Substitutions in a minibinder directed at a DUF4476 domain-containing protein

The target was a DUF4476 domain-containing protein from Mucilaginibacter, possibly a single domain of it: MKKVLYTALLLALSFGAKLSAEQVRHRFEVPVHQKIQHPKQAMPDEQAHAILAAMQQKGSDGDKVLVLTAGVKDKGITTKQLTPLLKQFAADPGKLVSAKFAYPYTVDYKQYDKLKDLFADEDSKRELESYVSKHDR

The starting design was a helical minibinder of 76 residues: SIEEMLEEFREIRRNMARMTSREVRERLVEVVRRYPDEFVEVLRRGDSENPDVEFIADAGPVLLEELLEEEEEEEQ

Here is the predicted structure of the unmutated complex.
């Protein structure tokens, strides 16, 4: 489902068409915001530690994003487990992409705004807060 | 070509720590606009062993949603 929406959206961008979010949602029959089914159970702490160790072996923030997303995708995680992972990033872009990606997989998503304190730039904090607000509905 | 597109994604992934989040987003959009058919084909195939493919598959939906919201505001 997400890949089909993503592909159609990127085709629209590829033709230089400017589409509103409303037009994209209507054209592809997507709800105003995609329903997020947050997990009820987090991964074991040892699995979170394995992700951390794997991230520490990568030399760039981009490679750390790949490790984090692969480890978190389709699994549950808590903000407590996620915090050390986000702290591995040298700069806010990797943190921000990873935090947004992990949000639908986070058990205690209502605590997510506390993660903004991990960010150096106010713009990054604002983007995280906006993302959470739009998807909390 | 697919290889050219993947090399550009790799460069973004390698340089993220020296960029702002807005710069990363804009660069990703530029690559997609330059290689639209290649991007669709790579995502359609799904190659979980290719880190460049996995990077855009995971990061892309998050980043593009915000771009559409910015364009919507400009049209208002």
């Amino acid at each position: 489902m997400k890949k089909v929406l993503y592909t159609a959206l990127l085709l629209a961008l590829s033709f230089g068409a400017k589409l509103s979010a409303e037009q994209v949602r209507h054209r592809f029959e997507v709800p105003v915001h995609q329903k997020i089914q947050h997990p009820k159970q987090a991964m074991p702490d040892e699995q979170a530690h394995a992700i951390l160790a794997a991230m520490q072996q990568k030399g760039s923030d981009g490679d750390k994003v790949l490790v984090l997303t692969a480890g978190v995708k389709d699994k549950g995680i808590t903000t407590k487990q996620l915090t050390p992972l986000l702290k591995q990033f040298a700069a806010d872009p990797g943190k921000l992409v990873s935090a947004k990606f992990a949000y639908p997989y986070t058990v205690d998503y209502k605590q997510y705004d506390k993660l903004k304190d991990l960010f150096a730039d106010e713009d990054s904090k604002r983007e995280l807060e906006s993302y959470v607000s739009k998807h909390d509905r | 070509s697919i290889e050219e597109m993947l090399e550009e994604f790799r460069e973004i992934r390698r340089n993220m720590a020296r960029m702002t989040s807005r710069e990363v987003r804009e660069r990703l959009v530029e690559v997609v606009r330059r290689y639209p058919d290649e991007f669709v084909e790579v995502l359609r195939r799904g190659d979980s062993e290719n880190p460049d493919v996995e990077f855009i598959a995971d990061a892309g939906p998050v980043l593009l949603e915000e771009l559409l919201e910015e364009e919507e505001e400009e049209e208002q």

All structures were modelled, and every effect on binding reported here came from a computed assessment of the interface rather than from an experiment.

The site was largely helical. Target V65, L66, P93, V97 and F101 offered a nonpolar surface, bordered by the charges of D63, K73, K100, E127 and K134. The binder's fourth helix laid F55, V62 and L63 against this surface, while its R13, R25, D58, E66 and E69 formed salt bridges around it. Each mutant was compared with the template, the best design up to that point.

1. R33→L + L64→P + E66→W was predicted to weaken binding greatly. Binder E66 had paired with target K100, whereas R33 and L64 had no stable partners. The mutant could not be placed reliably, so its contacts were unknown. Proline may have disrupted the fourth helix, and tryptophan removed a complementary charge, but neither effect was isolated. The starting design remained the template.

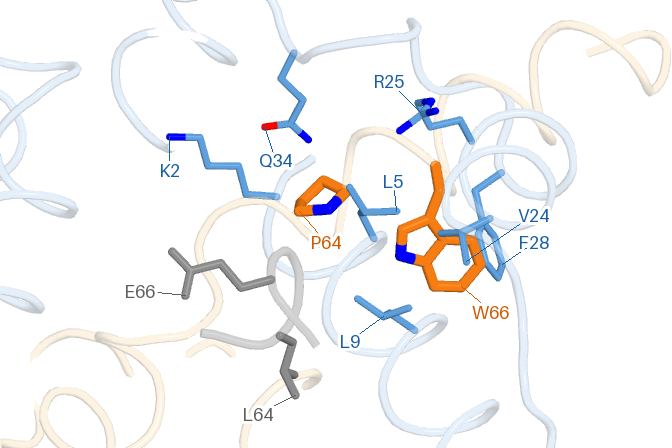
E66→W and L64→P, overlaid on the earlier pose near target V24, R25 and F28, with old side chains gray, new ones orange and target residues blue. Only one of the repeated predictions is pictured each time, with dashes for its possible hydrogen bonds; the text goes by what most predictions agree on, which may be fewer bonds.

2. V40→E + D58→H was expected to help, and both substitutions were kept. In the binder's third helix, V40 had made no lasting contact, but E40 paired with target R27 and lay against F28. Binder H58 gave up the aspartate's salt bridge to target K73, yet still hydrogen-bonded to T69 and rested against A70, K73 and F101. The pose also shifted, and the gain could not be assigned to either change alone.

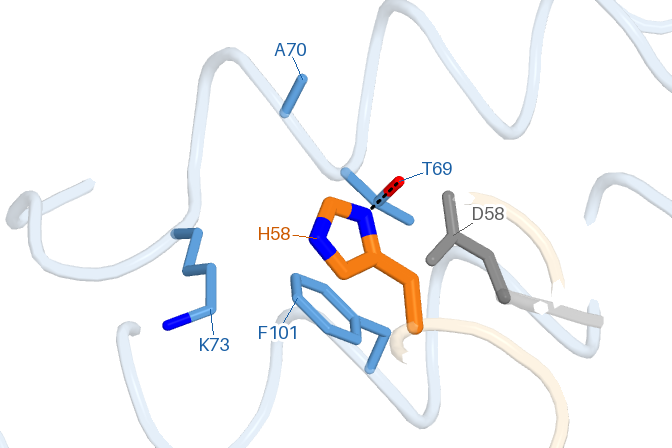
D58→H beside target T69, A70, K73 and F101.

3. E71→I was predicted to strengthen binding and entered the template. Late in the fourth helix, a glutamate without a steady partner became an isoleucine touching target S20 and A21, small residues that probably suited a nonpolar neighbour. The binder moved again, bringing its M16 against target D61 and G94 and breaking the salt bridge from its R13 to target D63.

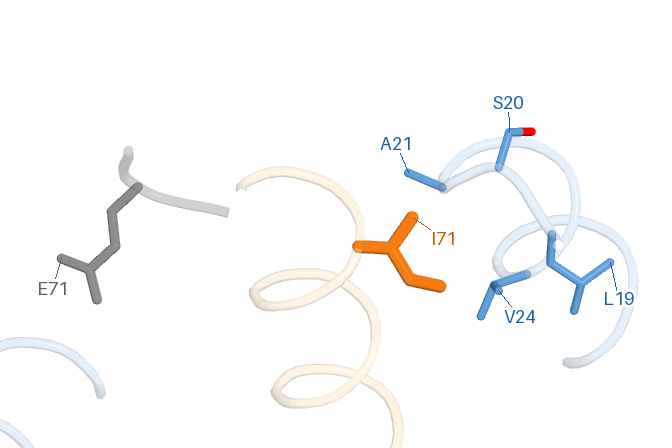
E71→I near target L19, S20, A21 and V24, with the old binder overlaid on the new pose.

4. R13→A + H58→M was expected to hurt and was not retained. In the first helix, R13 had covered target G62 and L66, whereas alanine scarcely reached G62. Binder M58 kept the histidine's contacts with target K73 and F101 and added T69 and A70. Shortening the arginine therefore seemed the likelier cost, although the two were not separated.

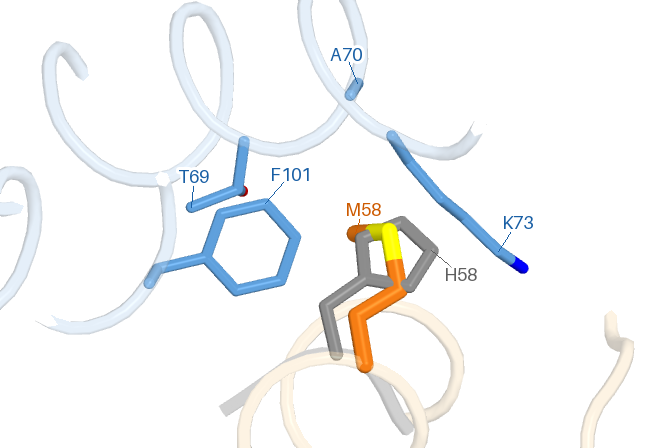
H58→M among target T69, A70, K73 and F101.

5. R13→H + R25→W was predicted to weaken binding severely, leaving the template unchanged. Binder R13 had lain against target G62 and L66, and binder R25, in the second helix, had paired with target E127. No dependable pose emerged. The rings may have been poor replacements for long, flexible cations near acidic parts of the target.

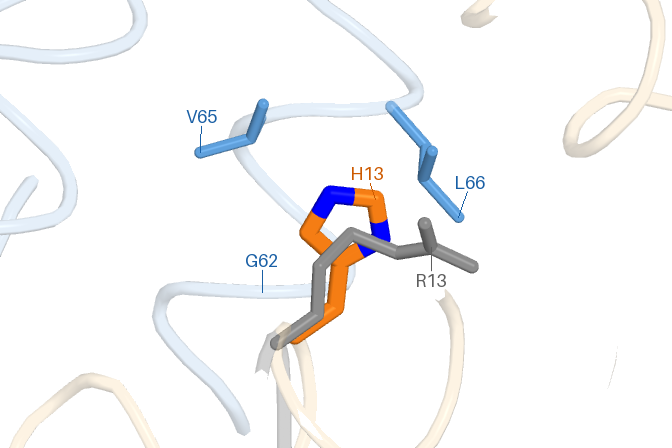
R13→H with target G62, V65 and L66.

6. R25→N alone was expected to hurt and was discarded. The binder lost its salt bridge to target E127, and the short, neutral asparagine only grazed target K100. That bridge apparently outweighed any repulsion between the arginine and the lysine.

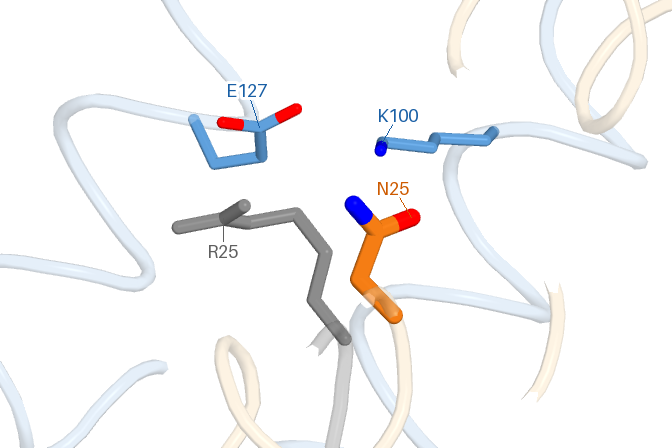
R25→N near target K100 and E127.

7. S21→A + H58→D + I71→E was predicted to weaken binding, so the template stood. Alanine removed a hydrogen bond from the binder's second helix to target S124, and E71 surrendered the packing against target S20 and A21. Binder D58 regained its salt bridge to target K73 without rescuing the mutant. The result agreed with the benefit of I71 in mutant 3, but left the other contributions unresolved.

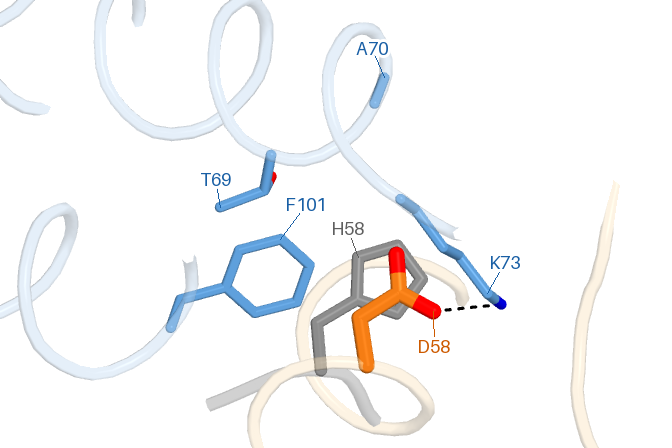
H58→D facing target T69, A70, K73 and F101.

8. V62→D was expected to hurt and was dropped. The valine, midway along the fourth helix, had nestled against target K100 and Y131. Aspartate still touched Y131 and even formed a salt bridge with K100, but this probably failed to repay the cost of stripping water from a carboxylate.

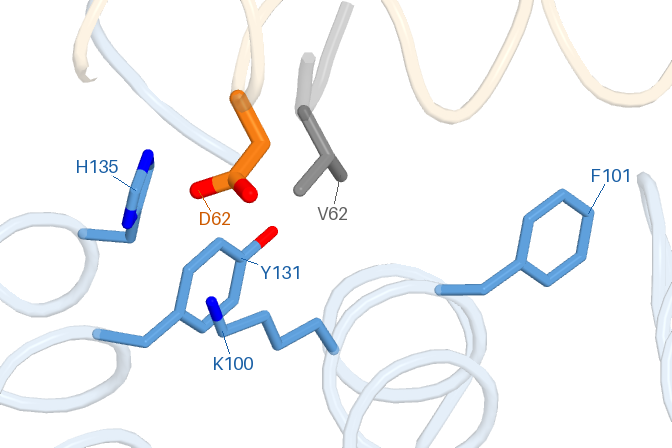
V62→D amid target K100, F101, Y131 and H135.

9. F55→W + E66→D was predicted to strengthen binding and became the template. Binder W55 preserved the packing against target V65 and L66 and added a hydrogen bond to the backbone of G62, which a phenylalanine side chain cannot donate. Binder D66, like the glutamate, paired with target K100 close to the like charge of E127. Elsewhere, binder R13 recovered its bridge to target D63. Tryptophan offered the clearer explanation, though it was not tested alone.

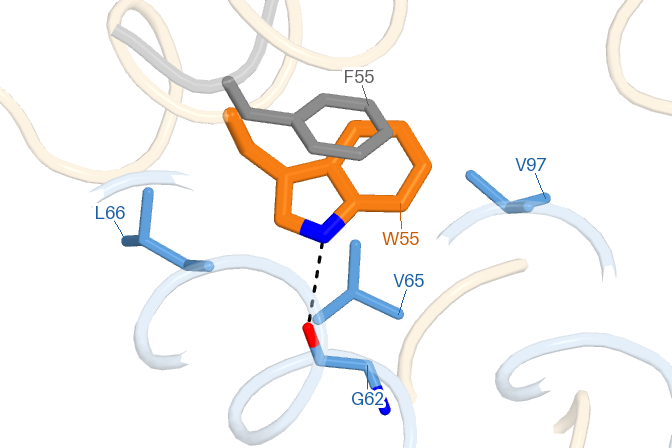
F55→W beside target G62, V65, L66 and V97.

10. E54→Q was expected to hurt, and the mutant was set aside. Both side chains reached from the fourth helix to target L66, although binder M16 lost touch with target D61. The local contacts did not explain the outcome.

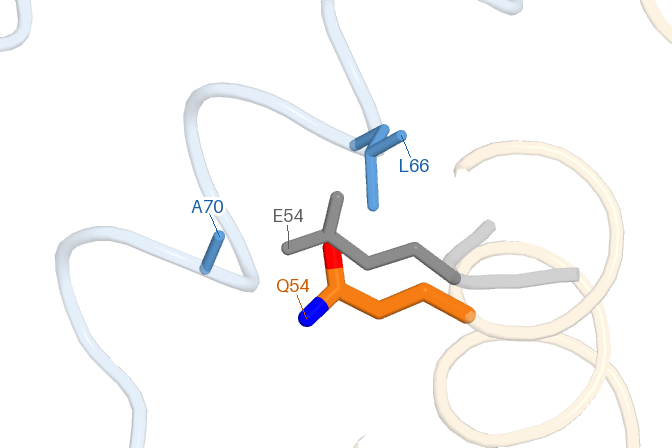
E54→Q next to target L66 and A70.

11. E72→D + E74→K, near the binder's C terminus, was predicted to weaken binding and was not kept. E72 had touched target A21 and bridged to target R25 and K134; the shorter aspartate held only R25. Binder K74 lost the glutamate's marginal contact with target K18, and binder E40 exchanged its bridge to target R27 for packing against L10. Reduced reach and a reversed charge plausibly suited these basic surroundings poorly.

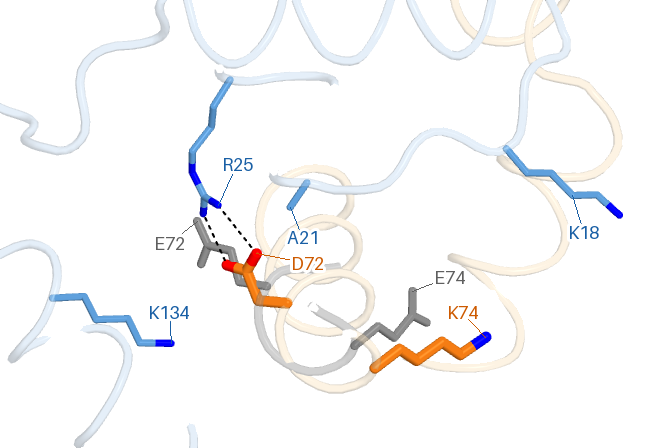
E72→D and E74→K with target K18, A21, R25 and K134.

12. M19→Y + E74→Y was expected to hurt and was also rejected. At binder loop position 19, tyrosine merely brushed target P93, as methionine had, and Y74 found no stable partner. The third helix gained contacts with target Y6 and L10, but binder E40 lost its bridge to target R27 and binder W55 left target V65, suggesting an indirect cost.

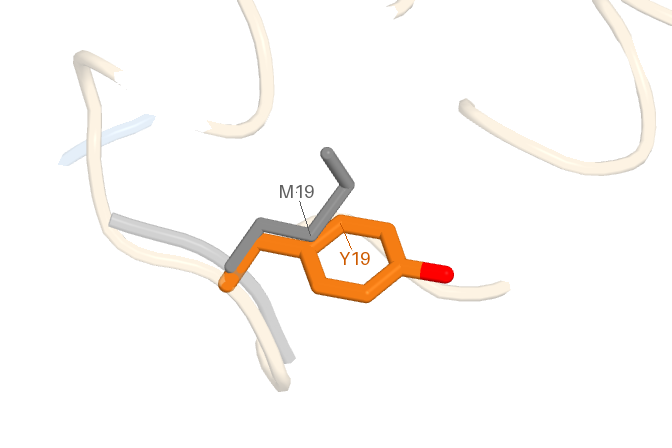
M19→Y, with no target residue near enough to be drawn.

13. V53→A + E54→Q + A59→L was predicted to strengthen binding, and all three fourth-helix substitutions were carried forward. Where A59 had hardly reached target V97, leucine settled against V65 and F101. Binder position 53 stayed out of contact, and Q54 only skimmed target L66. Since E54→Q alone had been unfavorable, better filling of the nonpolar patch by L59 was the most plausible, though unisolated, cause.

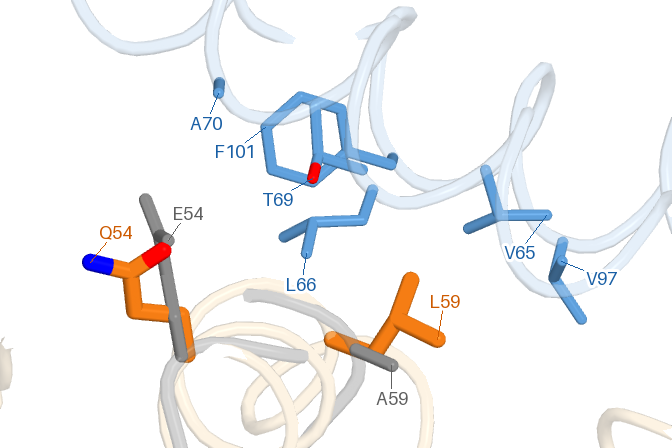
A59→L and E54→Q near target V65, L66, V97 and F101.

14. P51→I was expected to leave binding about the same, and the template kept its proline. Early in the fourth helix, isoleucine turned a glancing contact with target L66 into fuller packing. This may have added little because binder W55 already covered that leucine.

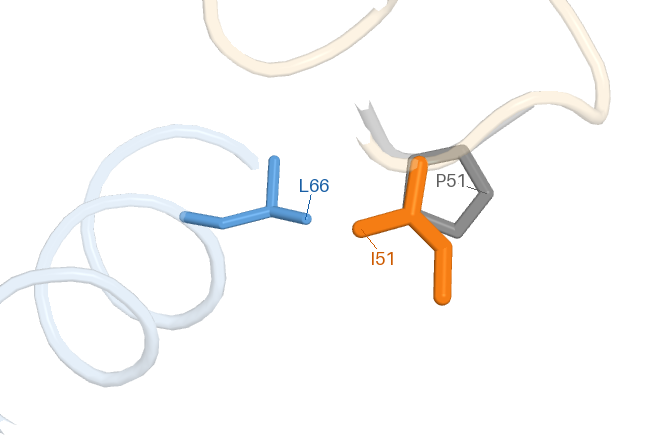
P51→I beside target L66.

15. S21→F + E65→Y made little predicted difference and was not adopted. Binder F21 traded the hydrogen bond to target S124 for packing against L96, D123 and E127. In the fourth helix, Y65 added target K134 to the existing contacts with Y131 and H135. Gains and losses may have cancelled.

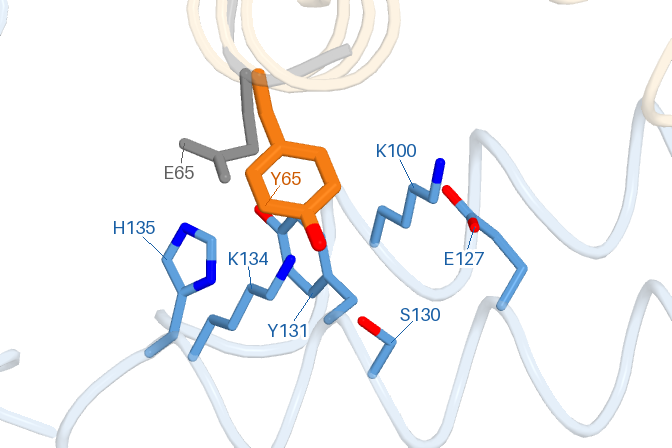
E65→Y near target Y131, K134 and H135.

16. R22→K + L64→F + E65→I was expected neither to help nor to hurt appreciably, so the template was retained. In the second helix, K22 stayed as marginal to target E127 as the arginine had been, while binder I65 kept the contacts with target Y131 and H135. Binder L64 had touched target F28 and V30; phenylalanine spread across target V24, R25, F28, E29 and V32. Binder L59, however, lost target F101, perhaps offsetting the broader packing.

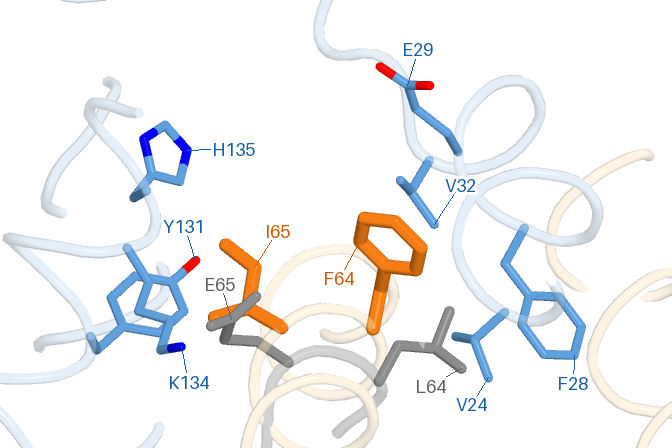
L64→F and E65→I with target V24, F28, V32, Y131 and H135.

The best design was mutant 13, which carried V40→E + V53→A + E54→Q + F55→W + D58→H + A59→L + E66→D + E71→I and was predicted to bind far better than the starting design: SIEEMLEEFREIRRNMARMTSREVRERLVEVVRRYPDEFEEVLRRGDSENPDAQWIAHLGPVLLEDLLEEIEEEEQ

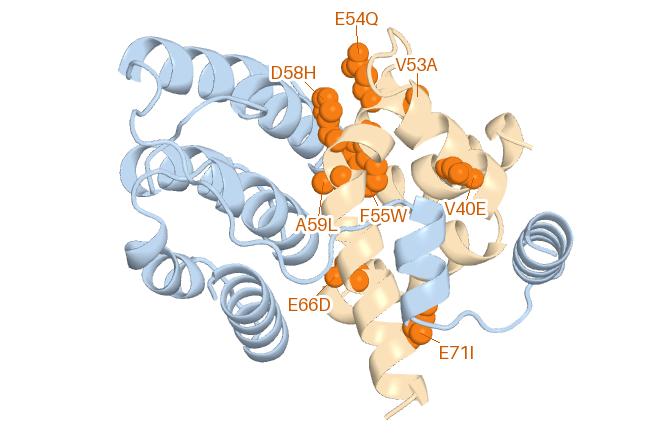
The final complex, with the target pale blue, the binder pale orange and side chains that differ from the start as orange spheres.

Overall, the predictions favored an interface carried by the binder's fourth helix across two largely nonpolar patches. At target V65, L66 and F101, they favored a hydrogen-bonding aromatic at binder position 55 and aliphatic side chains at 59 and 62, with H58 alongside at target T69. From target L19 to V30, they favored hydrophobic packing by binder I71, accompanied by L64, L67 and L68. Of these positions, only 62 and 71 were tested singly.

Around this core, the preferred designs matched the target's charges: binder R25 faced target E127, binder E40 faced target R27, and binder D66, E69 and E72 faced target K100, K134 and R25, respectively. The predictions disfavored acids at binder positions 62 and 71 and loss of the arginine at 25. Combined substitutions also cautioned against replacing binder R13 or E74, shortening E72, or placing proline in the middle of the fourth helix. Extra packing at binder positions 21, 51, 64 and 65 brought no clear predicted gain.